The target is a PqqD family protein, or possibly one domain of it: MKIKKGFILKSVSDKFIVVPVGEEAVNFNGLMTLNKSGKLLFEALQQESTIESLTELVMEKYEIDQRTAKLDVESFVKKLKDKQIIE

The starting antibody Fv, numbered sequentially along each chain, is: VH: QVQLVQSGAEVKKPGSSVKVSCKASGGTLNYLAISWVRQAPGQGLEWMGWILPIIRRKNYAQKFQGRVIITADESSNTAYMELNSLKSEDTAVYYCAKLEDADNPKRSLMVELIGLIWGQGTMVTVSS VL: DIVLTQTPLSLPVSLGDQASISCRSSQSLVDSDGDTYLHWYLQKPGQSPKLLIYKVSNRFSGVPDRFSGSGSGTDFTLKISRVEAEDLGVYFCSQDLDFLRYTFGAGTKLELK

The two are predicted to dock like this:
Amino acid sequence: MKIKKGFILKSVSDKFIVVPVGEEAVNFNGLMTLNKSGKLLFEALQQESTIESLTELVMEKYEIDQRTAKLDVESFVKKLKDKQIIE
Amino acid sequence: QVQLVQSGAEVKKPGSSVKVSCKASGGTLNYLAISWVRQAPGQGLEWMGWILPIIRRKNYAQKFQGRVIITADESSNTAYMELNSLKSEDTAVYYCAKLEDADNPKRSLMVELIGLIWGQGTMVTVSS
Amino acid sequence: DIVLTQTPLSLPVSLGDQASISCRSSQSLVDSDGDTYLHWYLQKPGQSPKLLIYKVSNRFSGVPDRFSGSGSGTDFTLKISRVEAEDLGVYFCSQDLDFLRYTFGAGTKLELK
Repeated sequence: MKIKKGFILKSVSDKFIVVPVGEEAVNFNGLMTLNKSGKLLFEALQQESTIESLTELVMEKYEIDQRTAKLDVESFVKKLKDKQIIE
Repeated sequence: QVQLVQSGAEVKKPGSSVKVSCKASGGTLNYLAISWVRQAPGQGLEWMGWILPIIRRKNYAQKFQGRVIITADESSNTAYMELNSLKSEDTAVYYCAKLEDADNPKRSLMVELIGLIWGQGTMVTVSS
Repeated sequence: DIVLTQTPLSLPVSLGDQASISCRSSQSLVDSDGDTYLHWYLQKPGQSPKLLIYKVSNRFSGVPDRFSGSGSGTDFTLKISRVEAEDLGVYFCSQDLDFLRYTFGAGTKLELK
């Protein structure tokens, strides 16, 4: 799974806004604001990724257990999929 | 904290238009989701539309489609709601409101969307 | 449009009473993200609405713990454990299941007997 072309992050203070550009700017209806941890996963998803690889990334950066990290990653990916931001 | 300050009360004649302003202070309007809601005297709340300047999107309630224009001016840090072809039934307090959010690192990799924080309201009276 | 039906429309109380307000939605307010998009506001006389409870049961900052929300799917309840004078006003439930496309209940006026 990977972020579709046409979505970028814009930094605003300590938050990161997912901004549609090009053709996606016509069709996207919603707001997605990421914290620093969400930015980490969004940037990793610029390349083909799996739930497992994203889980390992979160565990490496934030000393949390695998179960918690996997649940957070799965929830994040589900929200991206529901907004049609990933392919 | 971002606060919303609205323009003052207005008295209008039927058939005219009103443009209510909503100035953001303590932050940049461009990054806010701004909604407009009205309340006729003694009545409930009626959503009119929203604008999200950062992605250049807006949306109107079907009831107001064709009569309402919601805009944002980044240079003045001000949102506007214009209502055309006024009728006596448009007599109401008009509110702008911003979507509040908070960081919740425990549960989510995204900020949590909370609810509306309202401006003080603008009374618009439409009478002959 | 999603219709929110509040009951009662008027709720006379004495100070110190427990109060309970119902909000029913014409359809489920559970989004695909697992959250339920039902909120509660208080409008005191002459004031703008103030957020009390978001996403069913979460108290907004500064809201006293005597306010609690509960419910699921289509049926929701706001409770006040001990009504104080500052709690008087009109309570609205609200939903925005579709991003920022709000509808509101008709309101429940909490007033002294």

All structures and outcomes here are computed predictions, and none has been tested by experiment.

The first step changes VH Tyr31 to Gln and VH Asp103 to Tyr, which together hurt predicted binding. These positions lie in CDR-H1 and CDR-H3. Neither the starting design nor the variant settles reliably on the target, so there are no contacts to explain the loss. The starting design remains the incumbent, the best design so far.

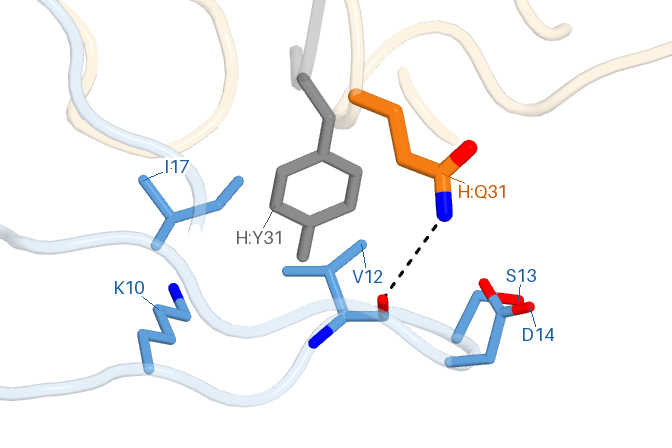
VH Tyr31 to Gln, with the old side chain in gray, the new one in orange, and target residues including Lys10, Val12 and Ile17 in blue. Each close-up shows one of several predicted models, with close polar atoms joined by dashes; the text counts only contacts that most of the models share.

The complex with the VH Tyr31 to Trp variant is predicted to hold less tightly than the incumbent's. This substitution is made alone, so the loss belongs to the larger ring, but the placement is again too uncertain to say why. VH Tyr31 stays.

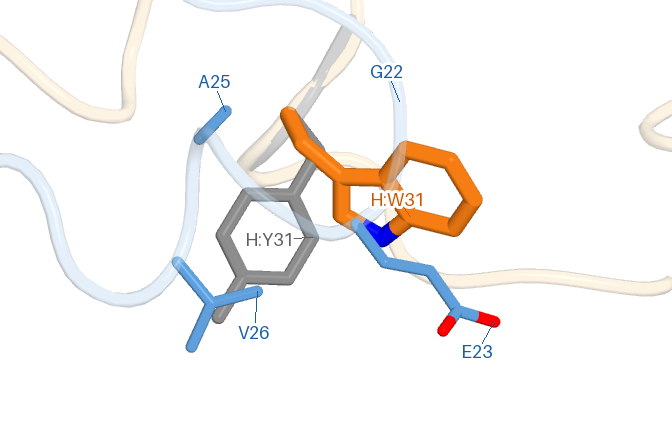
VH Tyr31 to Trp, with the old binder laid onto the new pose, shown with target Gly22, Glu23, Ala25 and Val26.

With VH Asn104 to Asp and VL Phe99 to Ile, the modelled grip on the target is looser than before. One substitution adds a negative charge to CDR-H3, and the other trades an aromatic ring in CDR-L3 for a branched aliphatic group. No dependable pose emerges to account for the result, and both are dropped.

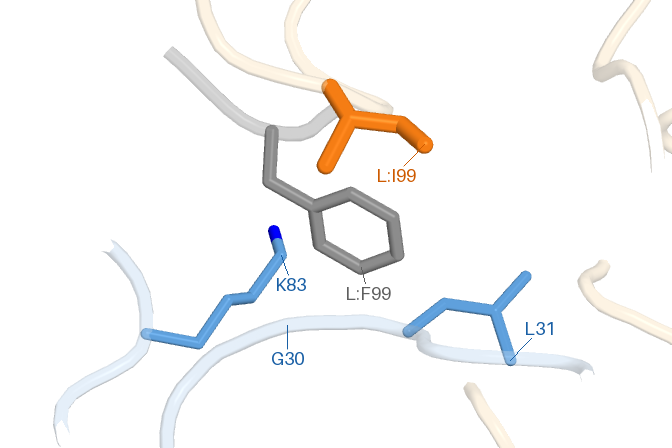
VL Phe99 to Ile, shown with target Gly30, Leu31 and Lys83.

VL Phe99 to Asn on its own sends predicted binding up, and the variant becomes the incumbent. The Fv now has a well-defined position on the target. VL Asn99 rests against target Gly30 and hydrogen bonds to target Lys83. A small amide can make polar contacts that neither Phe nor Ile offers, which may be why it suits this spot, though there is no trustworthy earlier pose for comparison.

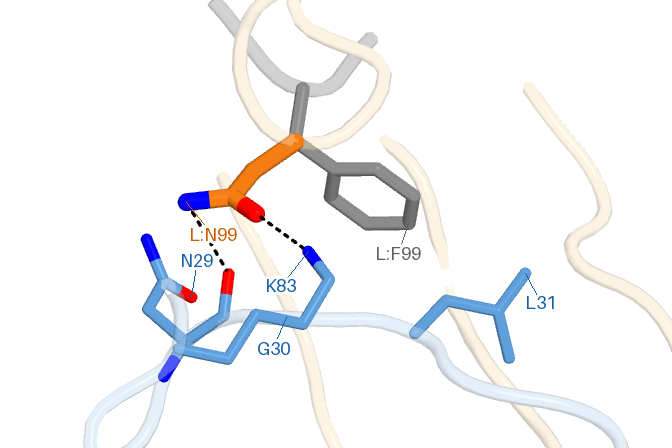
VL Phe99 to Asn, shown with target Asn29, Gly30, Leu31 and Lys83.

With VH Arg57 to Tyr and VH Leu109 to Gly, the binder is expected to bind more tightly, and both are carried forward. In CDR-H2, Arg57 hydrogen bonds to the backbone of target Ala25 and Phe28. Tyr57 instead lies against Phe28, and VH Trp50 and Ile55 join it in a hydrophobic cluster around that ring. In CDR-H3, Leu109 packs against target Ser37, Leu41, Asp72 and Phe76 and makes a backbone hydrogen bond with Gly38. Gly109 gives these up, and its backbone bonds to target Asn35 and Ser37.

Elsewhere, VH Val111 gains target Leu34, while VH Tyr31, Ile54 and Ser108 lose their contacts with target Lys15, Val12 and Asn35, respectively. The new cluster may outweigh the lost packing, but this step cannot separate the two substitutions.

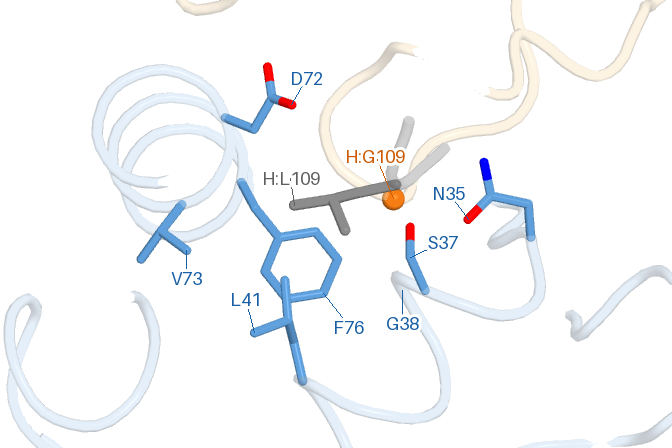
VH Leu109 to Gly, shown with target Asn35, Ser37, Gly38, Leu41, Asp72 and Phe76.

The next step tests VH Tyr31 to Arg with VH Arg107 to Ser, and the pair weakens predicted binding. Tyr31 covers target Val12 and Ile17, whereas Arg31 keeps only Val12 and brings a positive charge close to target Lys15. Arg107 merely grazes target Asn35 and Asp72. Ser107 hydrogen bonds to Asp72, and the backbone of VH Lys106 gains a bond to target Ser37. Charge repulsion at VH position 31 plausibly costs more than these bonds return. The incumbent stands.

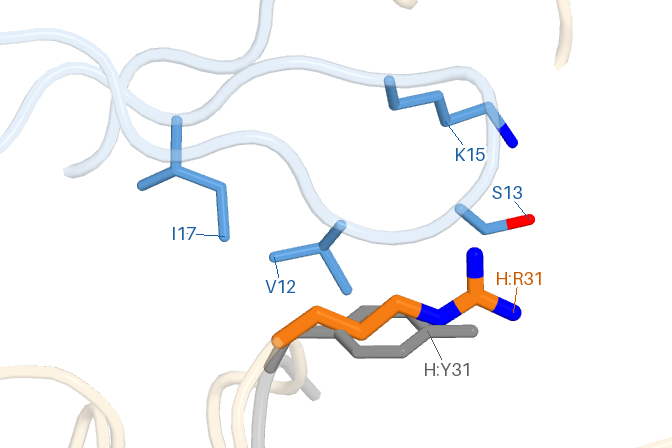
VH Tyr31 to Arg, shown with target Val12, Ser13, Lys15 and Ile17.

The variant carrying VH Tyr57 to Arg and VH Ser108 to Pro forms a weaker predicted complex than the incumbent, and is set aside. Pro108 touches target Asp72 just as Ser108 does. The restored Arg57 again bonds to the backbone of target Phe28, but the packing of VH Trp50, Ile55 and Tyr57 on that residue disappears. This suggests that Tyr57 helps hold the cluster together, although the proline could also be straining CDR-H3.

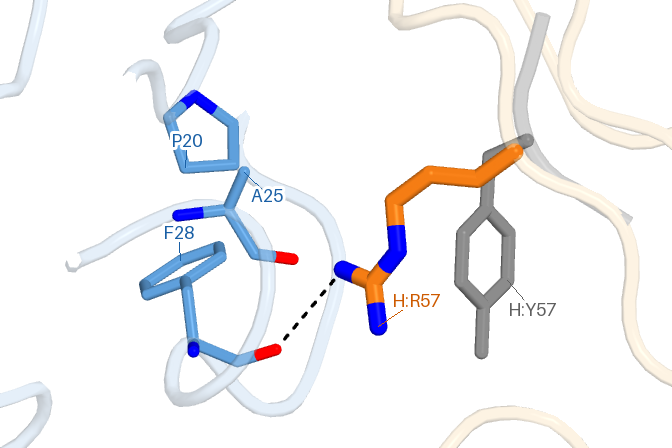
VH Tyr57 to Arg, with the old binder laid onto the new pose, shown with target Pro20, Ala25 and Phe28.

The VH Gly109 to Phe variant has a tighter computed grip than before, and takes over as the incumbent. Gly109 offers only backbone hydrogen bonds, to target Asn35 and Ser37. Phe109 keeps the bond to Asn35 and sets its ring into a pocket among the target's helices, lined by Ser37, Gly38, Leu41, Val58, Asp72, Val73 and Phe76. Burying a large nonpolar group there is the likely source of the gain, which comes despite VH Val111 losing target Leu34. It also hints that the earlier improvement came in spite of removing VH Leu109.

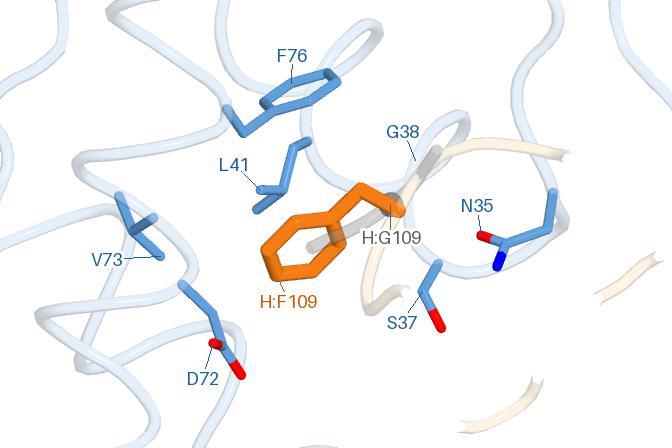
VH Gly109 to Phe, shown with target Asn35, Ser37, Gly38, Leu41, Asp72, Val73 and Phe76.

VH Arg107 to Trp with VH Phe109 to Lys takes predicted binding far below the incumbent's, and neither is kept. The binder no longer has a reliable pose. Arg107 only brushes target Asn35 in the incumbent, while Phe109 fills the pocket, so replacing that buried ring with a charged side chain is the likelier cause. A contribution from the bulky Trp107 cannot be excluded.

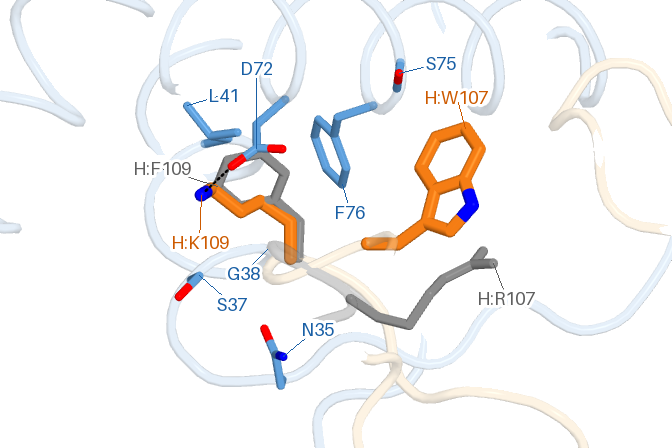
VH Phe109 to Lys and VH Arg107 to Trp, shown with target Asn35, Ser37, Leu41, Asp72 and Phe76.

With VH Tyr31 to His and VH Met110 to Phe, tighter binding is expected, and this design becomes the incumbent. His31 sits on target Val12 as Tyr31 does. Met110 lies against target Met32, Phe76 and Lys79, and Phe110 keeps those neighbours while also reaching Leu34. A broad, rigid ring may fill this largely nonpolar space between strand and helix better than a flexible thioether. The visible change is at VH position 110, but the gain belongs to the pair.

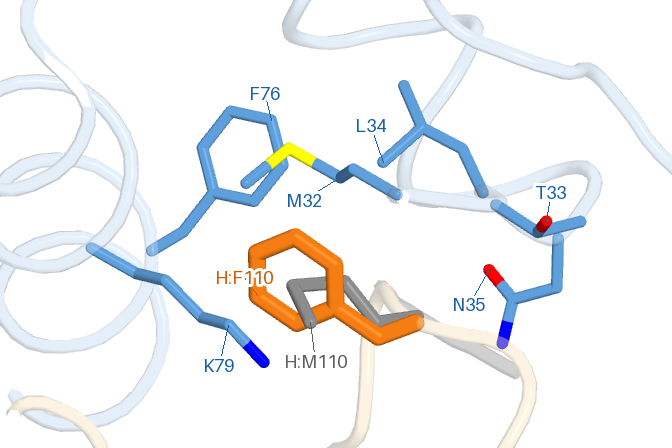
VH Met110 to Phe, shown with target Met32, Leu34, Phe76 and Lys79.

VH Ser108 to Trp is evaluated next, and it neither helps nor hurts predicted binding appreciably. Ser108 makes a backbone hydrogen bond to target Asn35. Trp108 loses it and spreads over target Ser37, Tyr62, Ile64 and Asp72. The backbone of VH Phe109 picks up bonds to target Asn35 and Ser37, and VL Ser32 meets target Lys78. The contacts do not explain why this added surface brings no clear benefit. The incumbent keeps Ser108.

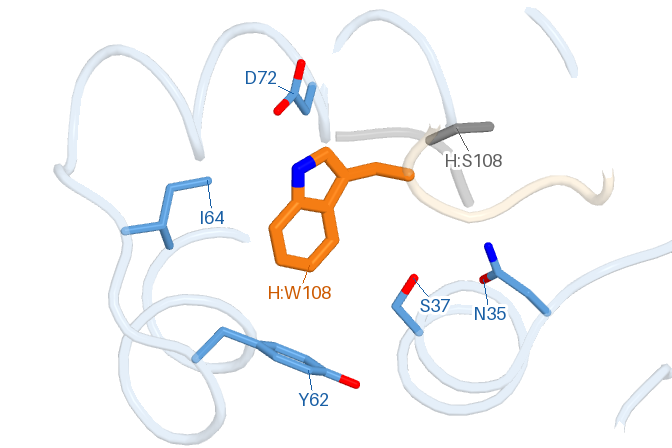
VH Ser108 to Trp, shown with target Asn35, Ser37, Tyr62, Ile64 and Asp72.

The complex with VH His31 to Asp and VH Val111 to Ile is predicted to be tighter than the incumbent's, and both substitutions are retained. Asp31 preserves the contact with target Val12 and adds a salt bridge to Lys15, the residue that Arg31 confronts with a like charge. Ile111 keeps Val111's backbone pairing with target Thr33 and its packing on Thr33 and Asn35, and its extra carbon extends the contact to Lys15 and Leu34. VH Ile54 also returns to target Val12. Charge pairing and fuller packing are both plausible contributors.

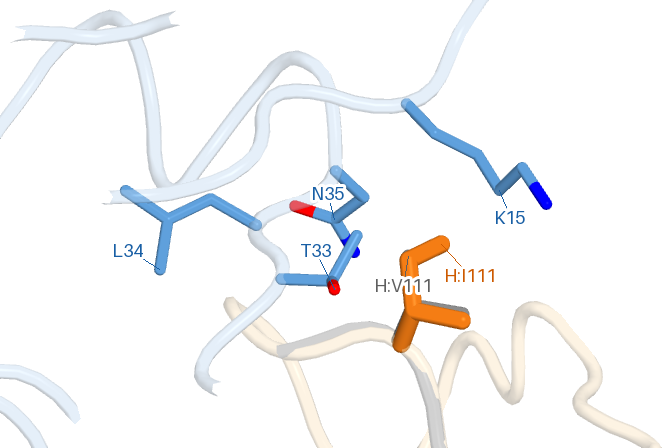
VH Val111 to Ile, shown with target Lys15, Thr33, Leu34 and Asn35.

With VH Asp103 to Arg and VH Phe109 to Ser, the predicted grip is far looser than before. Asp103 hydrogen bonds to target Asn35, while Arg103 finds no stable partner. Ser109 keeps the backbone bond with Asn35, bonds to target Ser37 and touches Phe76, but leaves most of the pocket empty. VH Trp50, VH Ile55 and VL Asn99 all lose target Phe28. A new contact from VH Leu52 to target Leu31 and a salt bridge from VL Asp31 to target Lys79 apparently cannot compensate. Both substitutions are discarded.

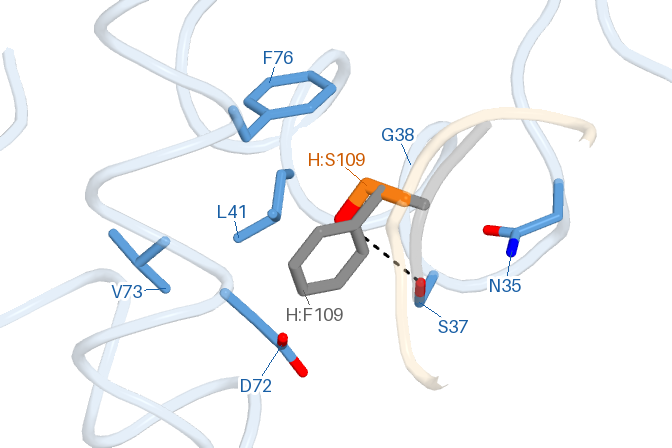
VH Phe109 to Ser, shown with target Asn35, Ser37, Leu41, Asp72 and Phe76.

VH Phe109 to Thr, made alone, puts computed binding far down against the incumbent. Thr109 holds the backbone bond with target Asn35 and still touches Ser37, Gly38 and Phe76, but falls short of Leu41, Val58 and Asp72. VH Ile55 also slips off target Phe28, and VH Asp103 loses its bond to target Asn35. This step isolates the value of the ring, and suggests that filling the pocket also steadies other parts of the interface. VH Phe109 stays.

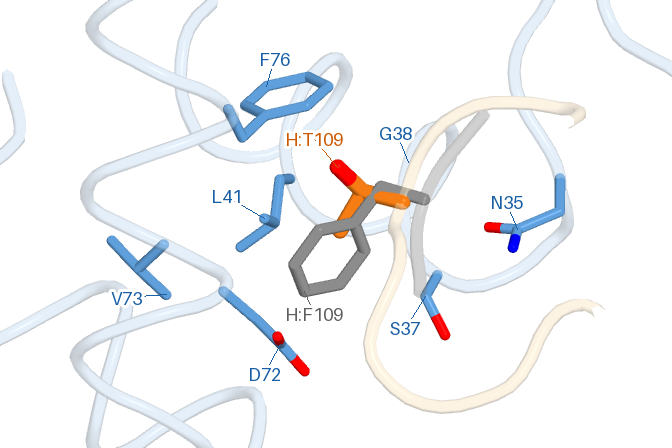
VH Phe109 to Thr, shown with target Asn35, Ser37, Gly38, Leu41, Asp72 and Phe76.

With VH Phe109 to Gly and VL Asn99 to Gly, the binder is expected to bind far less tightly, so the incumbent is unchanged. Gly109 vacates the pocket, leaving backbone bonds to target Asn35 and Ser37. In the incumbent, VL Asn99 now packs against target Phe28 and Gly30 and bonds to the Gly30 backbone. VL Gly99 replaces all of this with a backbone bond to target Asn29.

VH Ile55 loses target Phe28, and VH Asp103 and Ser108 lose their bonds to target Asn35. VH Leu52 gains target Leu31 and VH Asp31 packs on target Lys15, but VH Lys98 also comes close to that like-charged lysine. The empty pocket could explain much of the loss, leaving the cost of VL Gly99 unknown.

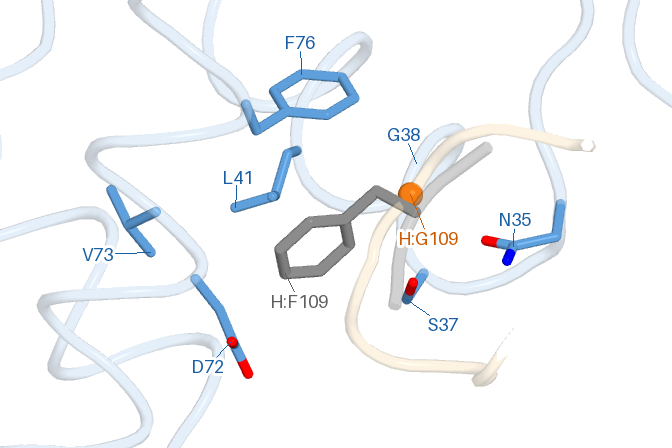
VH Phe109 to Gly, shown with target Asn35, Ser37, Gly38, Leu41, Asp72 and Phe76.

Evaluated alone, VH Leu52 to Ile hurts predicted binding and is not kept. Leu52, in CDR-H2, rests on target Ile17, whereas Ile52 contacts target Leu31 instead. VH Trp50, Ile55 and Tyr57 all come away from target Phe28. The two side chains are equal in size, so branching nearer the backbone probably shifts the loop and disrupts the cluster.

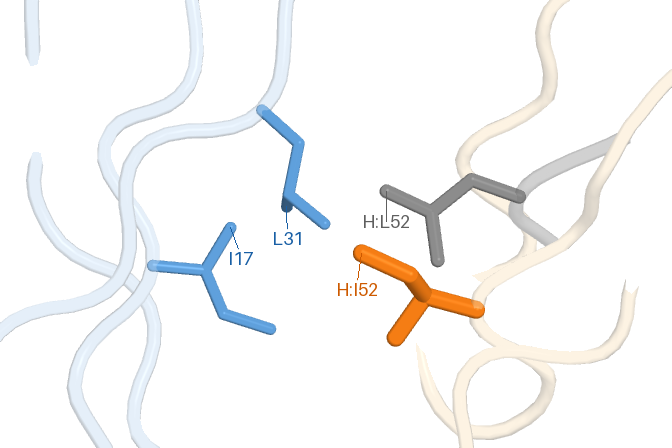
VH Leu52 to Ile, shown with target Ile17 and Leu31.

The best design overall has a confidently modelled interface and is predicted to bind far better than the start. It carries VH Tyr31 to Asp, Arg57 to Tyr, Leu109 to Phe, Met110 to Phe and Val111 to Ile, together with VL Phe99 to Asn.

Its sequences are: VH: QVQLVQSGAEVKKPGSSVKVSCKASGGTLNDLAISWVRQAPGQGLEWMGWILPIIRYKNYAQKFQGRVIITADESSNTAYMELNSLKSEDTAVYYCAKLEDADNPKRSFFIELIGLIWGQGTMVTVSS VL: DIVLTQTPLSLPVSLGDQASISCRSSQSLVDSDGDTYLHWYLQKPGQSPKLLIYKVSNRFSGVPDRFSGSGSGTDFTLKISRVEAEDLGVYFCSQDLDNLRYTFGAGTKLELK

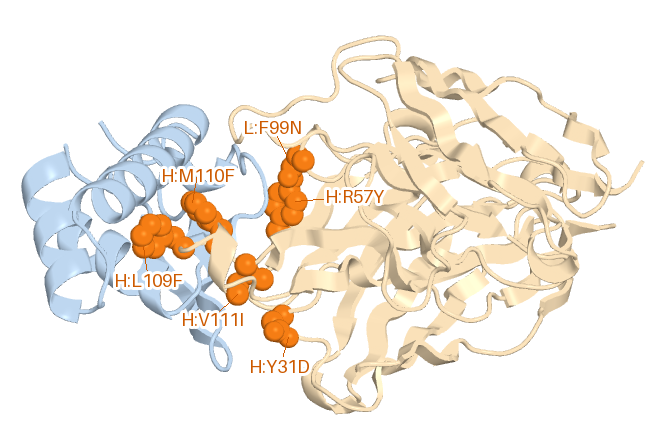
The whole final complex, with the target in pale blue, the binder in pale orange and the side chains that differ from the start as orange spheres.

For this target, the predictions most clearly favor a large hydrophobic side chain at VH position 109, with Phe filling the pocket around target Leu41, Val58 and Phe76. Beside it they favor VH Phe110 against target Met32, Leu34 and Phe76, and VH Ile111 along the strand at target Thr33, though each arrives with another substitution. Hydrogen bonds to target Thr33 and Asn35 hold this stretch of CDR-H3 in place. A second hydrophobic patch centres on target Phe28, enclosed by VH Trp50, Ile55 and Tyr57, with VH Leu52 on target Ile17 nearby.

Around these patches, the favored side chains are small and polar or acidic. VL Asn99 suits the loop at target Gly30. VH Asp31 and Asp101 pair with target Lys15, while VL Asp31 and Asp33 pair with target Lys83 and Lys79, although only VH Asp31 among these acids is varied. The predictions argue against small or charged residues at VH position 109, Ile at VH position 52, and probably Arg at VH positions 31 and 57, while the added bulk of Trp at VH position 108 earns no clear benefit.